Substitutions in a nanobody against an Actinomycetes transcriptional regulator

The target was a transcriptional regulator from Actinomycetes, possibly a single domain of it.

Target sequence: MTEQRIRFRDLKHYETVEDLDELTGPAHGTVTLPVSVFWSGVTRTFDLDNPSHRAQVYSSVLTNGYGPQMREFVNRDRFIEDWSRLRLDQRIVDLWTSRHPVLAGIEREW

Starting nanobody, numbered sequentially along the chain: QVQLVESGGGLVQPGRSLRLSCAASGYNVEFYNSAWYRQAPGKQRELVASIYVVDMTDYADSVKGRFTISRDNGKNTVYLQMNSLKPEDTAVYYCNVNGLEYWGQGTQVTVSS

A model of the two together, with the target as the first chain:
Amino acid sequence: MTEQRIRFRDLKHYETVEDLDELTGPAHGTVTLPVSVFWSGVTRTFDLDNPSHRAQVYSSVLTNGYGPQMREFVNRDRFIEDWSRLRLDQRIVDLWTSRHPVLAGIEREW
Amino acid sequence: QVQLVESGGGLVQPGRSLRLSCAASGYNVEFYNSAWYRQAPGKQRELVASIYVVDMTDYADSVKGRFTISRDNGKNTVYLQMNSLKPEDTAVYYCNVNGLEYWGQGTQVTVSS
């Protein structure tokens, strides 16, 4: 008998990078997210020069991705610029601020 | 623990409206992408509408202009407003949250004279 319910919080493991300088993704232009990171949309292509698109890319990568996707898709400086406004599960916020002092010093709007 | 409960389906005449609800518990819908899918008998499950963390929405061509996905963070619920219903909209409708592999039981929508 297959259970209809799952324990989302118990199944989800979040990770970060050791150093924000590892985040060498593009700062501009369009990106296409892999299905492993973004599977719920009709399109997976985003314009990093559009602030809403960029926020969606970063929230998706931090929530669903691991080190390789973070290094590929996240740009250090744009991510720091956006940090205060990114809507992220509190567990993600806690992980990233505990490991990265520059983020811990940024007052979040959320 | 996470639970997703779909409701609001039913039997309606063509041209009428229904509002589906997906009540979530165990996590905050505000921080995850949500989507509605549907599956008609003998067909593959298809994406109908998505709402993203940044409040952007996306729709399958077959429902654009008729369906609206929305989210109420205070009630932790995602909605699908379905207007101008057609017989081809008949299906079981499922909600899904980014990161989940399992599907709920869904809610049946039947559009018939």

Nothing was tested experimentally, and all structures and effects on binding are computed predictions.

The first trial made Asn33→Arg + Asn98→Met in the nanobody. Asn33, in CDR1, had hydrogen-bonded to target Gln56, while Asn98, in CDR3, lay against target Trp39 and hydrogen-bonded to target Asn64. The variant scored far below the starting design, which remained the working design. It could not be placed reliably on the target, perhaps because longer side chains fitted poorly where short polar ones had been.

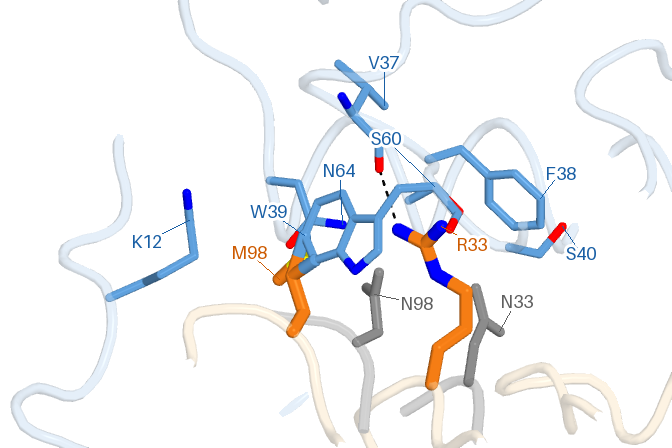
Asn33→Arg and Asn98→Met near target Trp39, Ser40 and Asn64, with old side chains gray, new ones orange and target residues blue. Only one of the repeated predictions is pictured each time, with dashes for its possible hydrogen bonds; some don't hold up in repeat predictions, and the text doesn't count them.

Next came Phe31→Arg + Met56→Thr + Asn98→Tyr. Phe31 of CDR1 had rested on the target's Arg87–Asp89 loop, Met56 of CDR2 on target His53, and Asn98 on target Trp39. This combination also scored far below the working design. Its binding mode was uncertain; repulsion between Arg31 and target Arg87, or crowding by Tyr98, may have contributed.

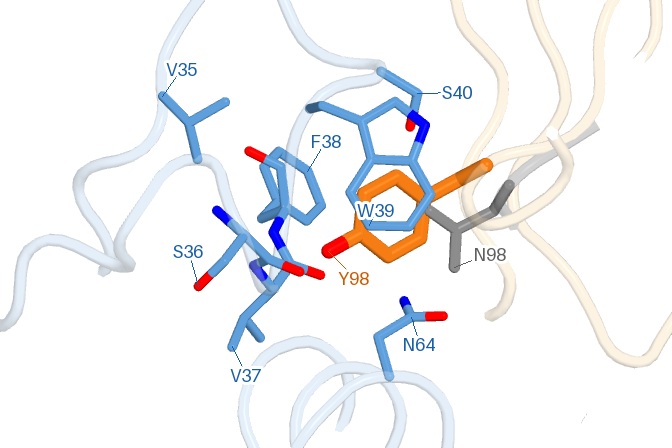
Asn98→Tyr overlaid on the earlier pose, near target Trp39 and Asn64.

Trial 3, Phe31→Ile + Asn98→Asp, revisited the contacts with the target's Arg87 loop and Trp39. It scored about level with the working design and was not kept. Ile31 still touched target Arg87 and Asp89 but not Leu88, and Asp98 traded the old contacts for a backbone hydrogen bond with target Arg9. Nanobody Glu30 gained target Trp110 while Tyr32 lost its bond to target Tyr14, so gains and losses may have cancelled.

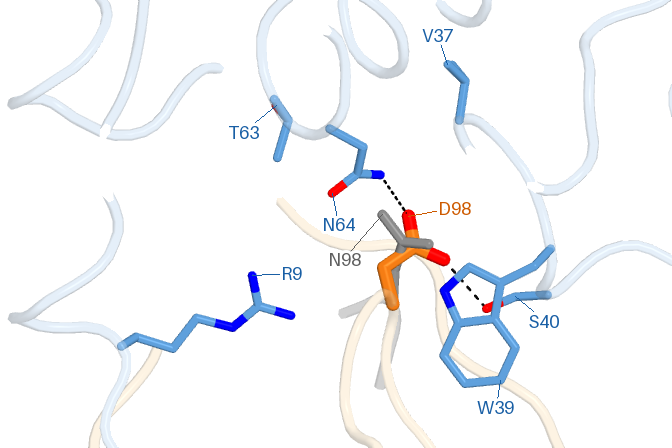
Asn98→Asp with target Arg9, Trp39 and Asn64.

Ser50→Arg + Tyr52→Asp followed in CDR2, where Ser50 had hydrogen-bonded to the backbone of target Ser40 and Tyr52 had lain against target Phe38, Gly41 and Gln56. The pair scored far below the working design. No dependable pose emerged, plausibly because a small carboxylate could not cover the surface that the ring had.

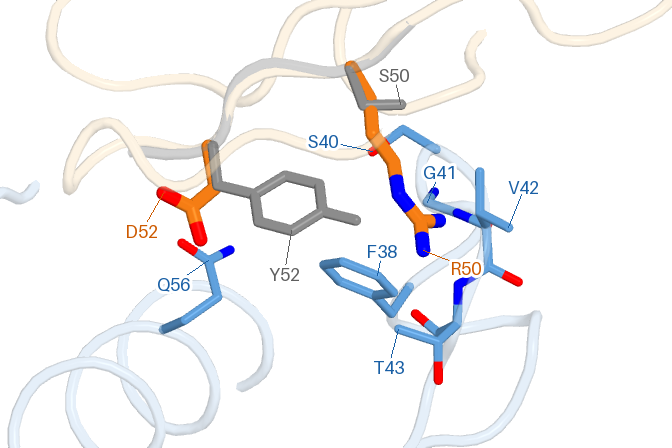
Ser50→Arg and Tyr52→Asp overlaid on the earlier pose, near target Phe38, Ser40 and Gln56.

In trial 5, Phe31→Leu + Tyr52→Arg replaced the rings facing target Arg87 and Phe38, respectively. The result scored far below the working design. Its placement was unresolved, though arginine is long and charged and may have been a poor neighbor for Phe38.

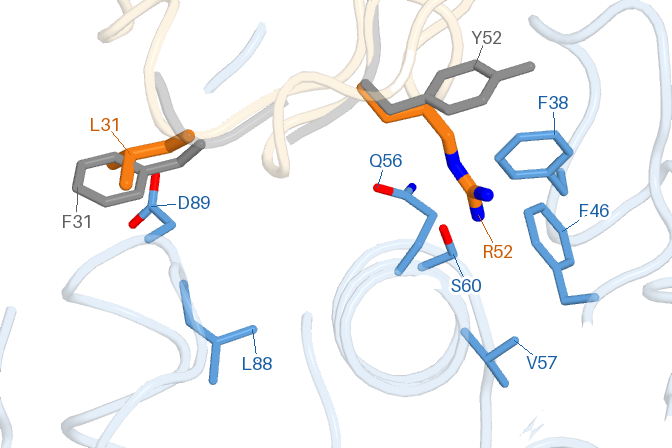
Phe31→Leu and Tyr52→Arg overlaid on the earlier pose, near target Phe38, Gln56 and Leu88.

Trial 6 combined Glu30→Val + Ala35→Ser + Tyr52→Asn. In CDR1, Glu30 had only grazed target Arg87 and Trp110, and Ala35 target Ser40, whereas Tyr52 sat firmly against target Phe38. The variant scored below the working design. The pose was again unreliable, with the missing ring the likeliest cause.

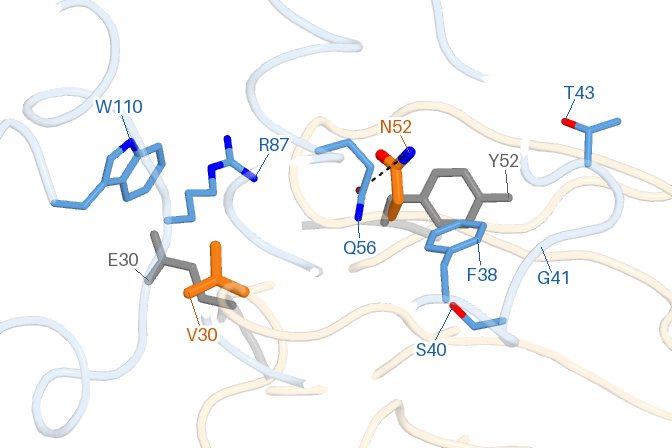
Glu30→Val and Tyr52→Asn with target Phe38, Gln56, Arg87 and Trp110.

Gly26→Asp + Asn33→Asp altered CDR1, where Gly26 had no lasting target contact and Asn33 bonded to target Gln56. Scoring above the working design, this variant replaced it. Asp33 kept the Gln56 bond and also touched and hydrogen-bonded to target Ser40, while Asp26 made no lasting contact. A carboxylate accepts hydrogen bonds well from amides and hydroxyls, so Asp33 was the probable contributor, although it was not tested alone.

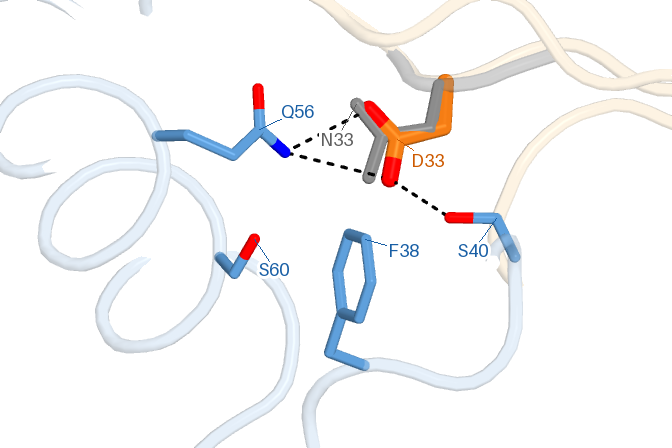
Asn33→Asp with target Ser40 and Gln56.

Trial 8 made Asp26→Glu + Tyr59→Arg + Asn98→Asp. Asp26 had been free of the target, Tyr59 of CDR2 had brushed target Val42, and Asn98 had contacted target Trp39 and Asn64. The variant scored above the working design, and all three substitutions were carried forward. Asp98 touched target Phe8 and formed a salt bridge with target Lys12, and nanobody Asp33 and Ala35 settled against Trp39. Glu26 and Arg59 made only marginal contacts. The charge pairing may have helped, but Asp98 had brought no net gain in the different context of trial 3.

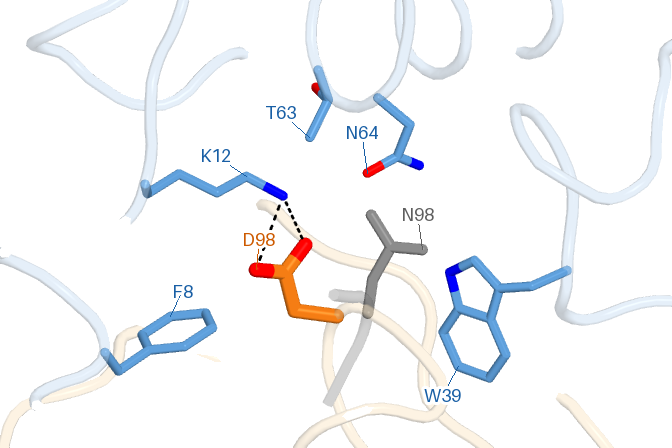
Asn98→Asp with target Phe8, Lys12 and Trp39.

Phe31→Leu + Tyr52→Glu came next. Phe31 now touched target Arg87 and Leu88, and Tyr52 touched target Phe38, Ser40, Gly41 and Gln56. This pair scored far below the working design. It had no trustworthy pose, consistent with a charge being unwelcome at position 52, though Leu31 may have shared the blame.

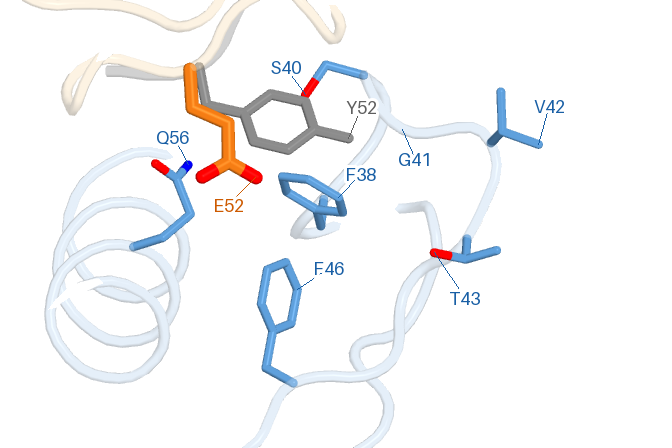
Tyr52→Glu overlaid on the earlier pose, near target Phe38, Gly41 and Gln56.

Trial 10 introduced Tyr27→Phe + Ser50→Arg + Tyr52→Leu. Tyr27 of CDR1 had leaned on target Phe8, while Ser50 and Tyr52 held the target loop around Ser40. It scored below the working design. Phe27 retained Phe8, and Arg50 kept the Ser40 backbone bond and reached Phe38. Leu52 retained Phe38 and Gln56 but lost Ser40 and Gly41, and nanobody Asp33 and Ala35 left Trp39. Leucine apparently replaced only part of the ring's surface, and the bulky Arg50 may also have disturbed the fit.

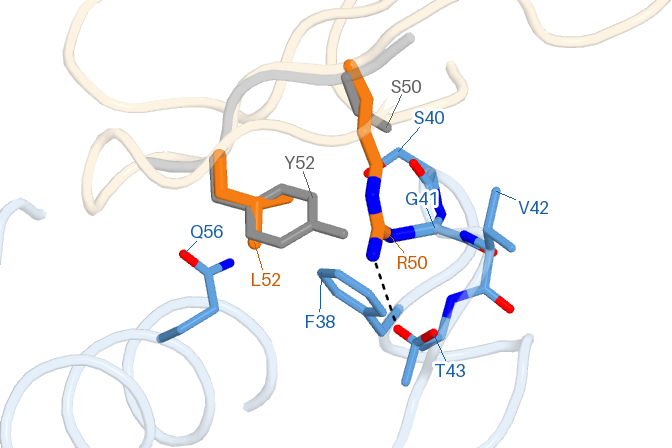
Ser50→Arg and Tyr52→Leu with target Phe38, Ser40, Gly41 and Gln56.

In Tyr27→His + Tyr52→Glu + Val97→Arg, the tyrosines had been in contact with target Phe8 and Phe38, respectively, and Val97 of CDR3 had just reached target Trp39. The combination scored far below the working design. No reliable complex was modelled, as in the earlier trial containing Glu52, again suggesting that the ring mattered.

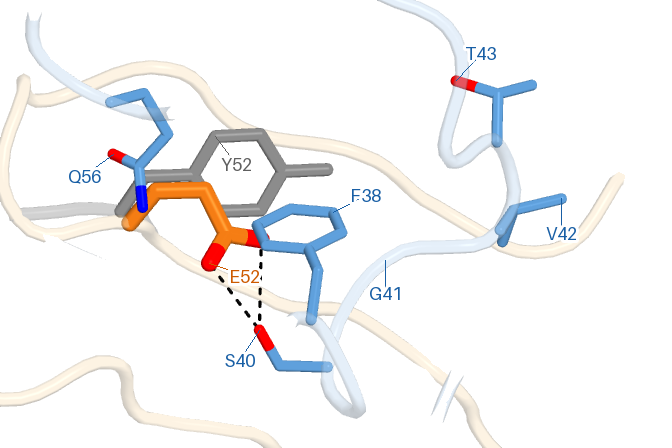
Tyr52→Glu with target Phe38, Gly41 and Gln56.

Trial 12 was Val53→Trp + Asp98→His. Val53 of CDR2 had touched target Arg87 and made backbone hydrogen bonds with it and target Gln56, while Asp98 touched target Phe8 and paired with target Lys12. The variant scored far below the working design. With the pose uncertain, crowding by tryptophan and loss of the negative charge were both possible explanations.

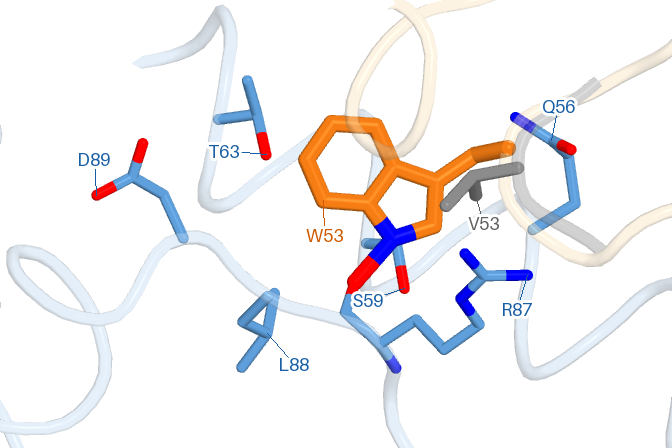
Val53→Trp with target Gln56, Arg87 and Leu88.

Asp55→Leu + Tyr102→Asn changed a CDR2 residue salt-bridged to target Arg87 and a CDR3 residue lightly touching target Ile6, Phe8 and Leu11. These substitutions scored below the working design. Neither new residue held a contact, and nanobody Val53 lost its backbone bond to Arg87. Nanobody Glu30 took over the salt bridge, but this apparently did not make up for the losses.

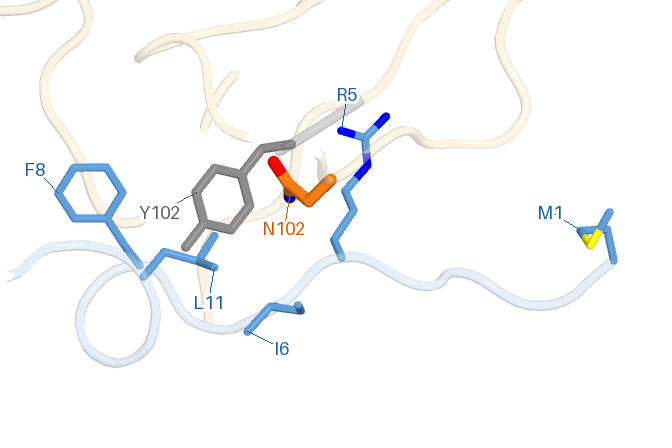
Tyr102→Asn with target Ile6, Phe8 and Leu11.

Trial 14 made Asp58→Tyr + Leu100→Gly. Asp58 of CDR2 had touched target Val42 and hydrogen-bonded to its backbone; Leu100 of CDR3 no longer had a stable contact. The variant scored above the working design and took its place. Tyr58 lay against Val42 without the hydrogen bond, Gly100 stayed clear, and nanobody Glu26 now touched target Phe8 and bonded to its backbone. The Asp98 salt bridge and the contact of nanobody Leu47 with target Gly41 disappeared. A ring may suit the nonpolar Val42, or glycine may have let the loops resettle; the trial did not separate these effects.

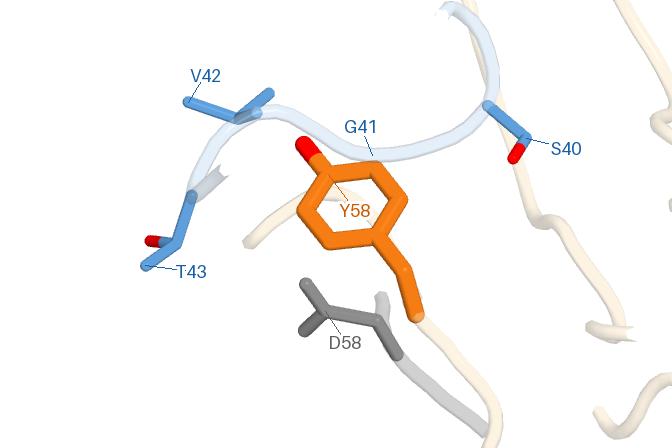
Asp58→Tyr with target Gly41 and Val42.

Tyr27→Asn + Tyr58→Phe then altered the residues touching target Phe8 and Val42, respectively. The variant scored far below the working design. Phe58 kept Val42, but Asn27 held no contact, and nanobody Glu26 shifted toward a salt bridge with target Arg7. Although nanobody Asp98 regained Phe8, losing the aromatic contact from position 27 was the likelier cause.

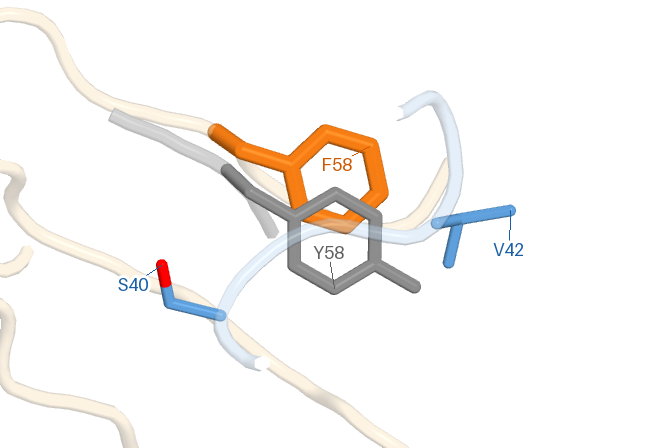
Tyr58→Phe with target Ser40 and Val42.

Trial 16 paired Tyr32→His + Val54→Thr. Tyr32 of CDR1 had touched target Phe8, Lys12, Thr63 and Asp89 and hydrogen-bonded to target Tyr14 and Asp89, while Val54 of CDR2 rested on helical target residues Ala55 and Gln56. It scored below the working design. Thr54 kept its contacts and added a bond to Gln56, but His32 only skimmed the target, and nanobody Glu26 and Tyr27 left Phe8. Histidine was probably too short to reach the partners of the tyrosine hydroxyl.

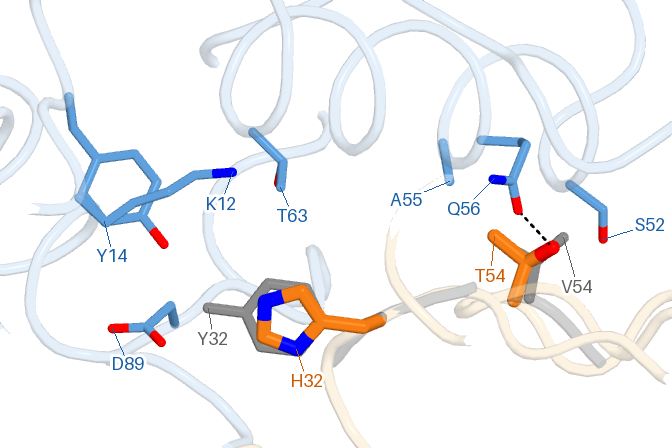
Tyr32→His and Val54→Thr with target Tyr14, Ala55, Gln56 and Asp89.

Tyr58→Asp + Gly99→Val restored the original residue beside target Val42 and enlarged a CDR3 residue that grazed target Trp39. This variant scored below the working design. Asp58 recovered its Val42 backbone bond and Asp98 its salt bridge, Val99 still only grazed Trp39, and Glu26 lost its hold on target Phe8. This mirrored trial 14 and supported Tyr58, although Val99 could also have strained the loop.

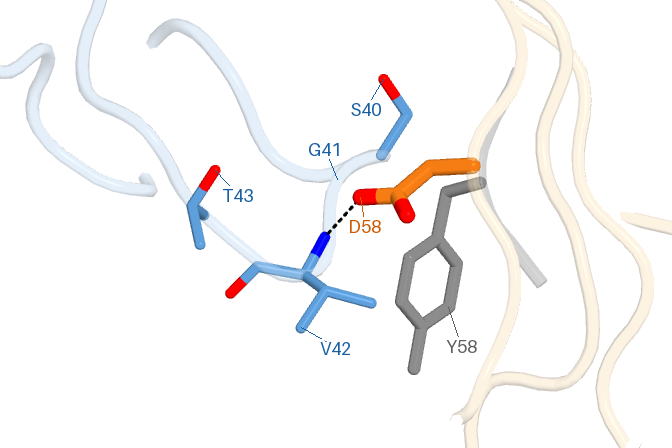
Tyr58→Asp with target Gly41 and Val42.

The best design was that of trial 14, carrying Gly26→Glu + Asn33→Asp + Asp58→Tyr + Tyr59→Arg + Asn98→Asp + Leu100→Gly. It scored far above the starting design, with a confidently predicted interface.

Final sequence: QVQLVESGGGLVQPGRSLRLSCAASEYNVEFYDSAWYRQAPGKQRELVASIYVVDMTYRADSVKGRFTISRDNGKNTVYLQMNSLKPEDTAVYYCNVDGGEYWGQGTQVTVSS

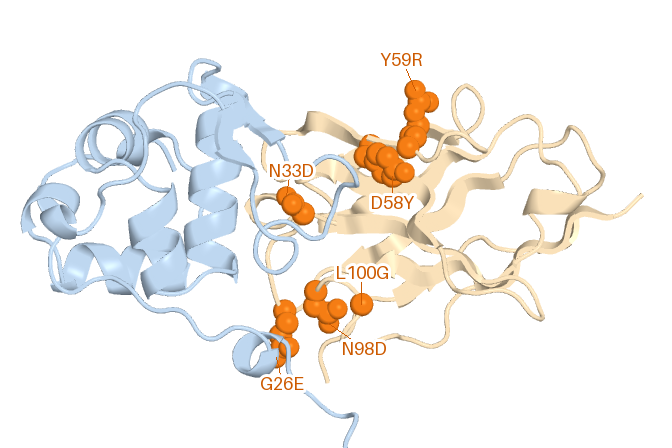
The final complex, with the target pale blue, the nanobody pale orange and side chains differing from the start as orange spheres.

Overall, the predictions favored an interface carried mainly by CDR1 and CDR2, though every trial changed several residues and single-position preferences remain inferences. They favored aromatic side chains in the nanobody: Tyr27 on target Phe8, Phe31 on the Arg87 loop, Tyr32 reaching Tyr14 and Asp89, Tyr52 on Phe38 and Gly41, and Tyr58 on Val42. They also favored nanobody carboxylates beside target donors, with Asp33 at Ser40 and Gln56, Asp55 at Arg87 and Glu26 at the Phe8 backbone. Asp98 was retained, but its salt bridge was dispensable. Designs scored lower whenever they replaced Tyr52, especially with a charged residue, shortened Tyr27 or Tyr32, removed Asp55, or put larger side chains at nanobody positions 33, 50, 53 or 98.